The target is a Nitrosopumilus output domain-containing protein from Nitrosotalea.

Target sequence: MSTIDQDNKVAFMTYVELVLMRHGNINYNLIVSKLQAHYNCGILESLDHPEYLRDVLKEIHKNEYQSIIDEIRIESERLVDMDEFKDNFFKIMLM

Starting minibinder sequence: SQDERNREKVRELREALAQGPPRATLMEIISSLRPLLLAGKASPDTWSDAIDLAFEVLDAIAAS

Predicted complex (target, then binder):
């Protein structure tokens, strides 16, 4: 069970990363750098602290923030498991 | 060249996906793609193809 949970968590994280990369390699690298600089946090770890990712994404993507979150939701809905994890993630990202 | 190596890697992984592999192999394909995507050294066309492949693999994982 925990191996399957870890796989599903990695899958969700990968949907998030791919959406972010698709919106710009330079901006993606800035996100990673700012997470490290401000929170001493990797991008996988940021899923346990969604508020860190939220703050960095709002700073970098500004007007595009909401559309990026909507895109993550659309893409990640194909992953039917992890509903509570996903709900908490999106609750925090919308704050 | 590095881009030729990157294109060959993407082609190999796309062929692996086409074989209809089990979930564990799909996870391995994602793991193989991640360094290519993160390094940022692929040409724009190769990188775009790698992104498309990554989404296709993820969709296969989600459906498994």
């Amino acid at each position: 069970m925990s191996t399957i949970d870890q796989d599903n968590k990695v899958a969700f994280m990968t949907y998030v990363e791919l959406v972010l990369m698709r919106h710009g390699n330079i901006n993606y690298n800035l996100i990673v750098s700012k997470l490290q600089a401000h929170y001493n946090c990797g991008i996988l770890e940021s899923l346990d602290h969604p508020e860190y990712l939220r703050d960095v994404l709002k700073e970098i993507h500004k007007n595009e923030y909401q559309s990026i979150i909507d895109e993550i939701r659309i893409e990640s809905e194909r992953l039917v498991d992890m509903d509570e994890f996903k709900d908490n993630f999106f609750k925090i990202m919308l704050m | 060249s590095q881009d030729e190596r990157n294109r060959e890697k993407v082609r190999e992984l796309r062929e692996a996906l086409a074989q209809g592999p089990p979930r564990a192999t799909l996870m391995e394909i994602i793991s193989s793609l991640r360094p290519l995507l993160l390094a940022g050294k692929a040409s724009p066309d190769t990188w775009s193809d790698a992104i498309d492949l990554a989404f296709e693999v993820l969709d296969a994982i989600a459906a498994s």

All structures and binding effects described here are computed predictions, not measurements.

The first candidate changes the binder by L37S, L38A and W47R, a set predicted to be neutral for binding. The binder's Leu37, Leu38 and Trp47 all rest against target Met21. Ser37 keeps that contact, while Ala38 only grazes it and loses target Tyr28. Arg47 hydrogen-bonds to the target's Asn25 and Met21 backbone, which may offset the lost hydrophobic surface. The starting design remains the incumbent, the best so far and the basis for the next candidate.

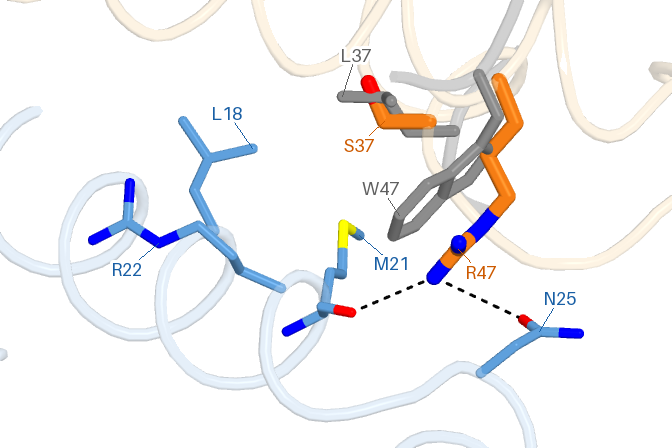
W47R and L37S near target Met21 and Asn25, with old side chains gray, new ones orange and target residues blue. Each close-up shows one of several predicted models, with close polar atoms joined by dashes; only those that persist from model to model count as bonds in the text.

Adding A39G and W47R to the binder should make binding weaker. Arg47 again reaches target Asn25, but without the backbone bond to Met21. Elsewhere, binder Arg34 loses its hydrogen bond to target Thr14, and binder Asp59 its packing against target Arg78. Loop position 39 has no stable target contact, so any cost of glycine is probably indirect, perhaps through added flexibility.

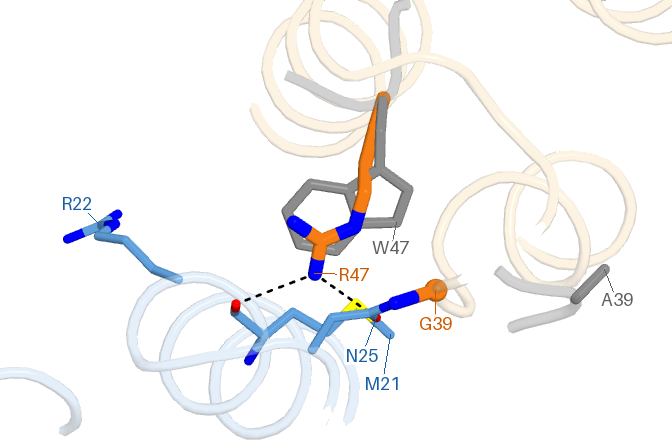
W47R and A39G, with target Met21, Arg22 and Asn25.

With A54M, L58S and D59N, engagement with the target is expected to fade sharply. In the incumbent's third helix, Ala54 meets target Leu18, Leu58 lies across target Ala11, Thr14 and Tyr15, and Asp59 forms a salt bridge with target Arg78. The variant cannot be placed reliably on the target. Losing leucine's hydrophobic bulk is one plausible cause, though the changes are not separated.

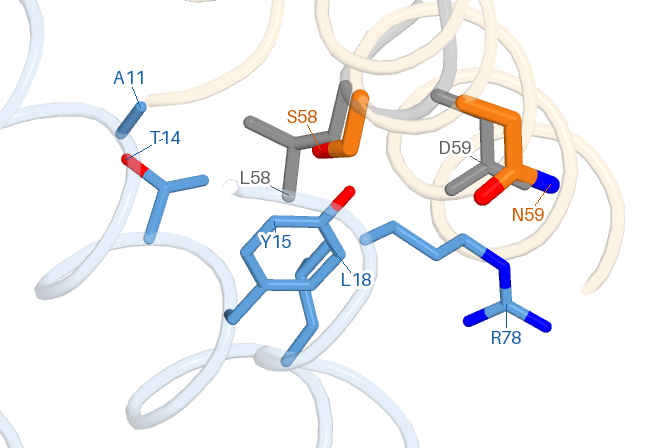
L58S and D59N laid onto the incumbent's pose, near target Ala11, Thr14, Tyr15 and Arg78.

The combination of W47S, A54D and F55I is predicted to be very unfavorable for binding, and no dependable complex emerges. It removes two binder aromatics: Trp47 from target Met21, and Phe55 from among target Tyr15, Leu18, Arg22 and Glu75. It also puts a charge beside Leu18, where shedding water could be costly.

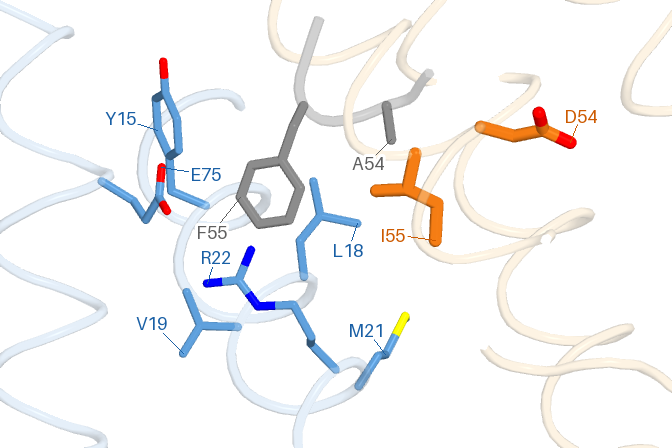
F55I and A54D laid onto the incumbent's pose, near target Tyr15, Leu18, Arg22 and Glu75.

Introducing R23V, L37V and F55Y is expected to make binding much weaker. Valine cannot supply the side-chain hydrogen bond from binder Arg23 to target Asn8, and it reshapes position 37 against target Met21. Tyrosine adds a hydroxyl that the site around binder Phe55 may not accommodate. The modelled arrangement is too uncertain to tell these effects apart.

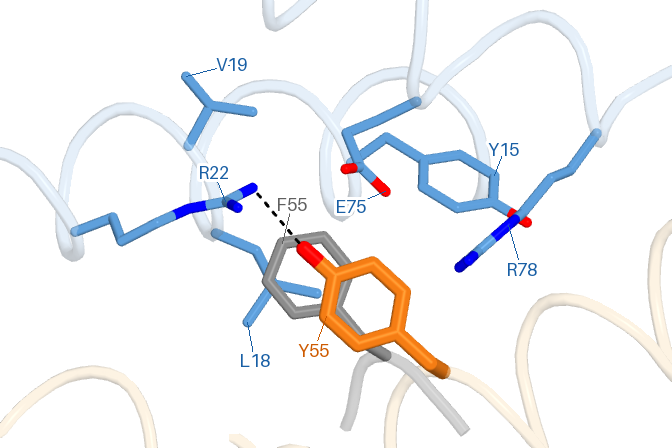
F55Y among target Tyr15, Leu18, Arg22 and Glu75.

The W47Y and A62E variant's engagement likely fades, according to the prediction. Tyrosine offers target Met21 a smaller ring, and glutamate replaces a binder alanine tucked against target Arg78 and Leu79. The new contacts are unclear, so either change could be responsible.

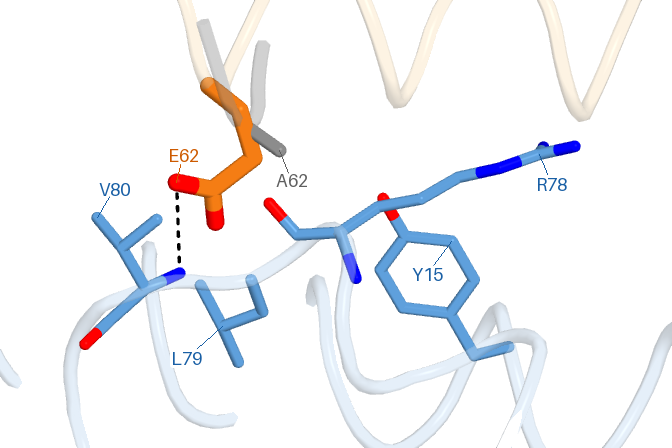
A62E beside target Tyr15, Arg78 and Leu79.

Together, I51F, D59M and A62E are computed to be strongly unfavorable, with no trustworthy placement. Phenylalanine enlarges a binder side chain that already touches target Met21. Methionine gives up binder Asp59's hydrogen bond to target Tyr15 and salt bridge to target Arg78, and position 62 again gains size and charge.

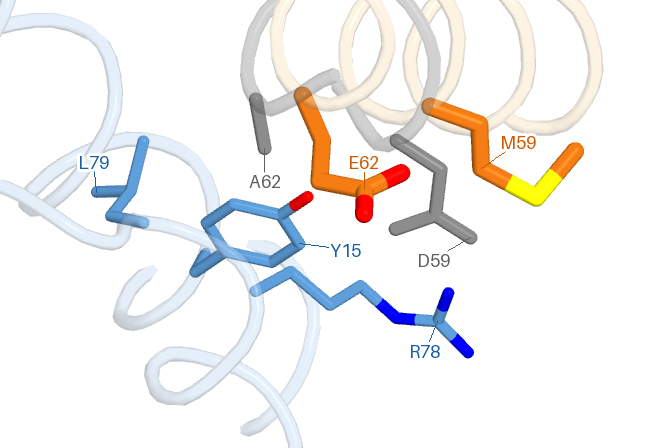
A62E and D59M, with target Tyr15, Arg78 and Leu79.

Adding A62E alone should make predicted binding much weaker. Glutamate might seem a natural partner for target Arg78, but no convincing bound structure results. Binder Ala62 fits against both Arg78 and target Leu79, which suggests a close, partly hydrophobic spot better suited to a methyl group. This change could suffice to explain the previous two outcomes.

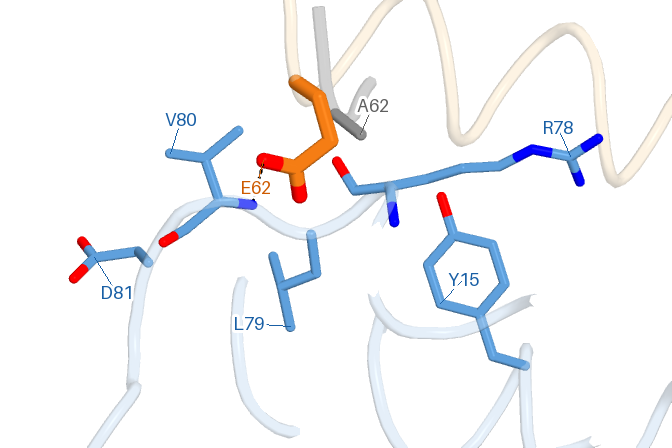
A62E near target Arg78, Leu79, Val80 and Asp81.

A54Q is predicted to be favorable for binding. Binder Ala54 touches only target Leu18, whereas glutamine also reaches target Thr14. Its methylenes probably fill spare room while its amide can remain hydrated. Binder Arg34 loses its hydrogen bond to Thr14, so that bond appears dispensable. This candidate becomes the incumbent.

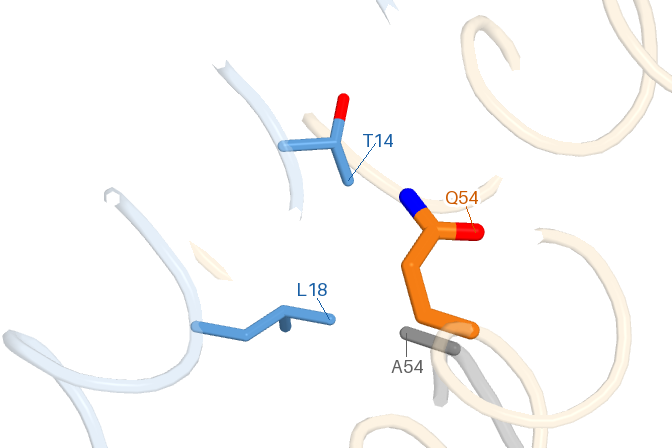
A54Q beside target Thr14 and Leu18.

With M27Y, R34G and F55R, modelled engagement fades greatly and the binder's position is unresolved. The changes replace the methionine lying on target Asp7 and Val10, remove the salt bridge to target Glu17, and put a charge where binder Phe55 meets target Tyr15 and Leu18. Glycine may also destabilize the binder's second helix.

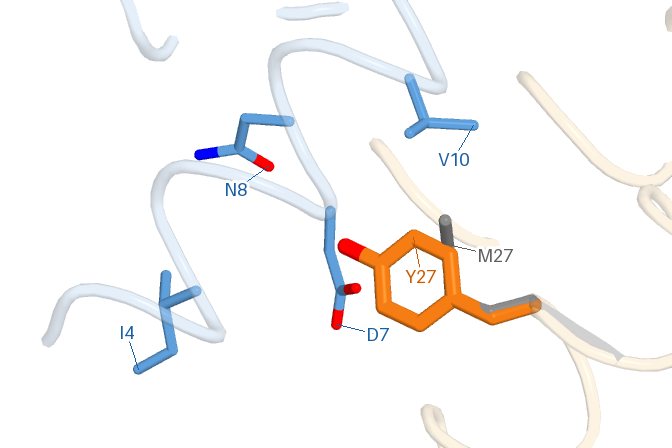
M27Y laid onto the incumbent's pose, near target Ile4, Asp7, Asn8 and Val10.

P22S with Q54A is predicted to be unfavorable. Binder loop position 22 makes no lasting target contact with either residue. Returning to Ala54 keeps target Leu18 but gives up Thr14, and added packing by binder Ile30 on Thr14 and binder Leu58 on Leu18 apparently fails to compensate. This agrees with the earlier benefit of glutamine, although losing the proline may contribute.

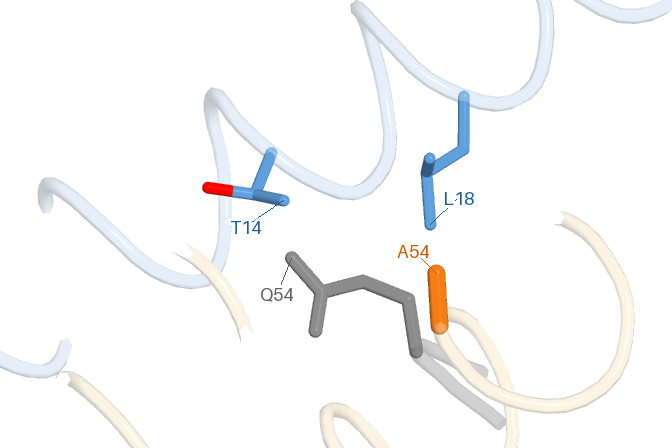
Q54A with target Thr14 and Leu18.

Adding Q2R and Q54L is expected to make binding far weaker. Binder Gln2 has no steady contact with the target, so suspicion falls on position 54, though it is not isolated. Leucine branches closer to the backbone than glutamine and may fit poorly against target Thr14 and Leu18, but there is no reliable structure to confirm this.

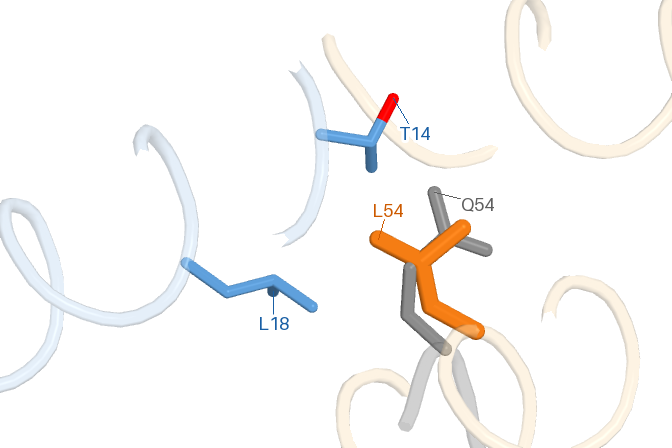
Q54L next to target Thr14 and Leu18.

The W47R and D59H variant's engagement is predicted to intensify. Binder Trp47 touches target Met21 and Asn25 in the incumbent, while arginine concentrates on Asn25 and hydrogen-bonds to it. Binder His59 keeps the hydrogen bond to target Tyr15 and trades the salt bridge with target Arg78 for packing against both residues. Earlier sets containing W47R bring no gain, which hints at a role for the histidine ring without proving it. Both changes pass into the new incumbent.

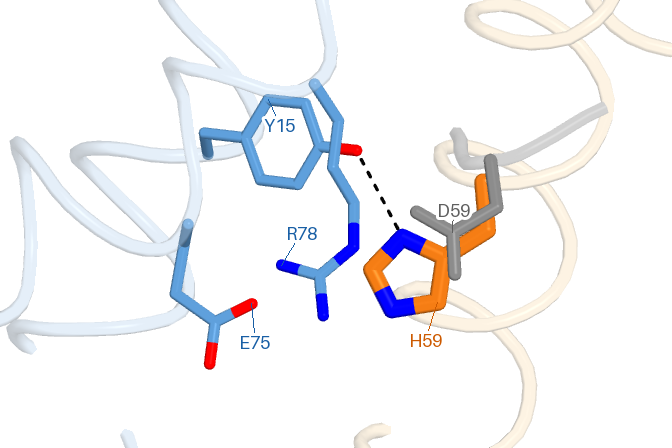
D59H among target Tyr15, Glu75 and Arg78.

The set I30L, L37S and D45A is computed to be favorable for binding. Binder Leu30 sits against target Thr14, which isoleucine only brushes. Binder Ser37 retains the contact with target Met21, and binder Ile51 now also reaches target Leu18, so the helices may be settling more snugly. Position 45 stays out of steady contact, although alanine generally suits a helix. All three are carried forward, and none can be credited alone.

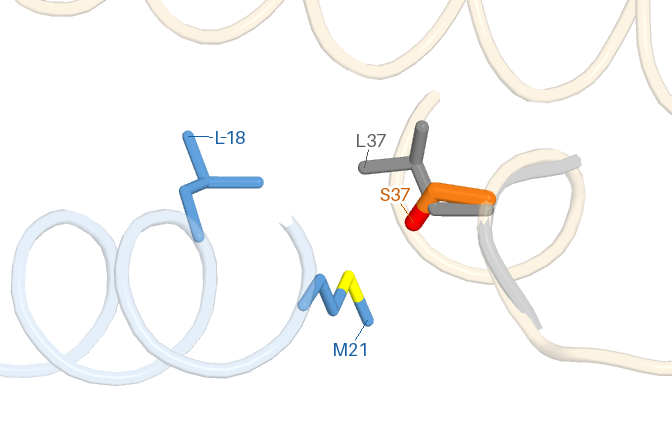
L37S near target Leu18 and Met21.

Adding E8R, S32G and L38A should make modelled binding weaker. Binder Leu38 lightly touches target Glu17, Met21 and Tyr28, and alanine keeps only a faint contact with Met21. L38A also appears in the neutral first candidate, so this small loss is an incomplete explanation. Positions 8 and 32 lack stable target contacts, but a charge reversal or a helical glycine could unsettle the binder itself.

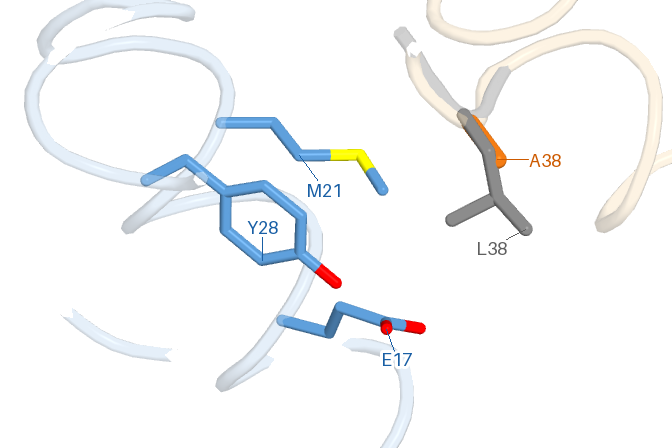
L38A with target Glu17, Met21 and Tyr28.

With E12R and T46V, predicted engagement remains about steady. Neither binder position makes a persistent target contact before or after, which fits the lack of effect. The incumbent stays.

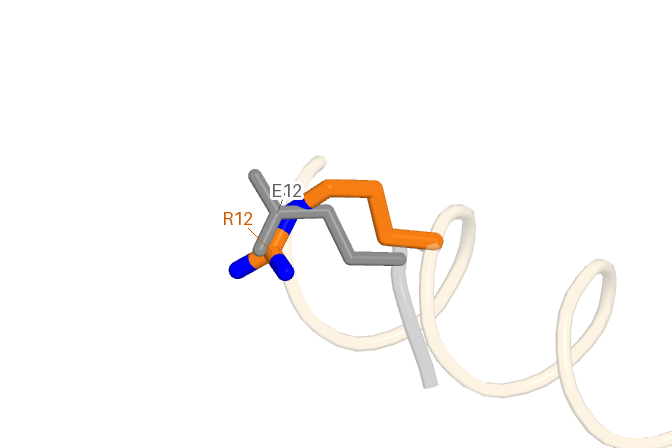
E12R, with no target residue close enough to be drawn.

L30M with S37V is predicted to be unfavorable for binding. Binder Met30 extends beyond target Thr14 to Val10 and Ala11, and binder Gln54 regains Thr14. Binder Val37 still meets target Met21, but binder Ile51 loses it. The added contacts may not repay that loss, or the cost of ordering a flexible methionine. Neither change is kept.

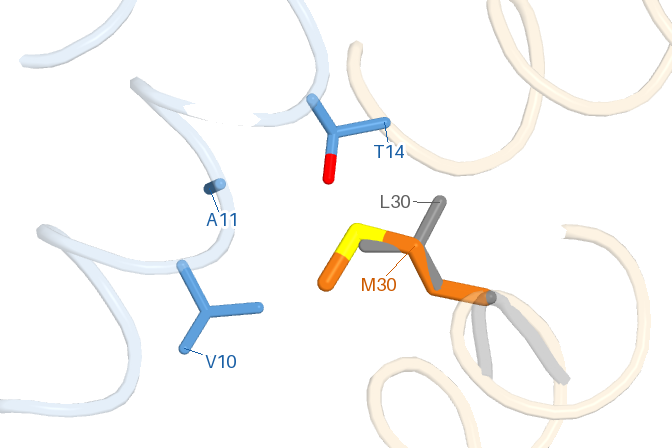
L30M beside target Val10, Ala11 and Thr14.

The best design overall carries I30L, L37S, D45A, W47R, A54Q and D59H. It is predicted to bind far better than the starting design, with a confidently modelled interface.

Final sequence: SQDERNREKVRELREALAQGPPRATLMEILSSLRPLSLAGKASPATRSDAIDLQFEVLHAIAAS

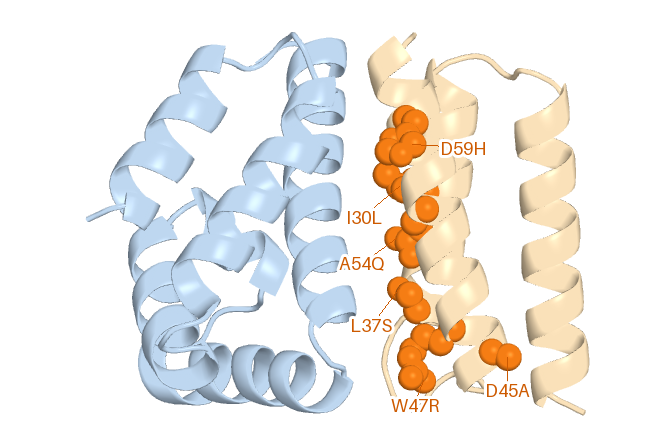
The whole final complex, with the target pale blue, the binder pale orange and side chains that differ from the start as orange spheres.

The predictions favor a binder whose second and third helices cover the target's helical strip of Ala11, Thr14, Tyr15, Leu18 and Met21. The binder's hydrophobic Leu30, Ile51, Phe55 and Leu58 form the core, and a small serine suffices at 37. Glutamine at 54 is the only individually demonstrated gain. Around this core, the favored design pairs binder Arg23 with target Asn8, Met27 with target Asp7 and Val10, Arg34 with target Glu17, Arg47 with target Asn25, and His59 with target Tyr15 and Arg78.

The clearest thing to avoid is glutamate at binder position 62, where a small alanine suits target Arg78 and Leu79. On the less direct evidence of combined changes, the predictions also disfavor replacing binder Phe55 or Leu58, putting leucine, methionine or aspartate at 54, and introducing glycine in or just after the second helix.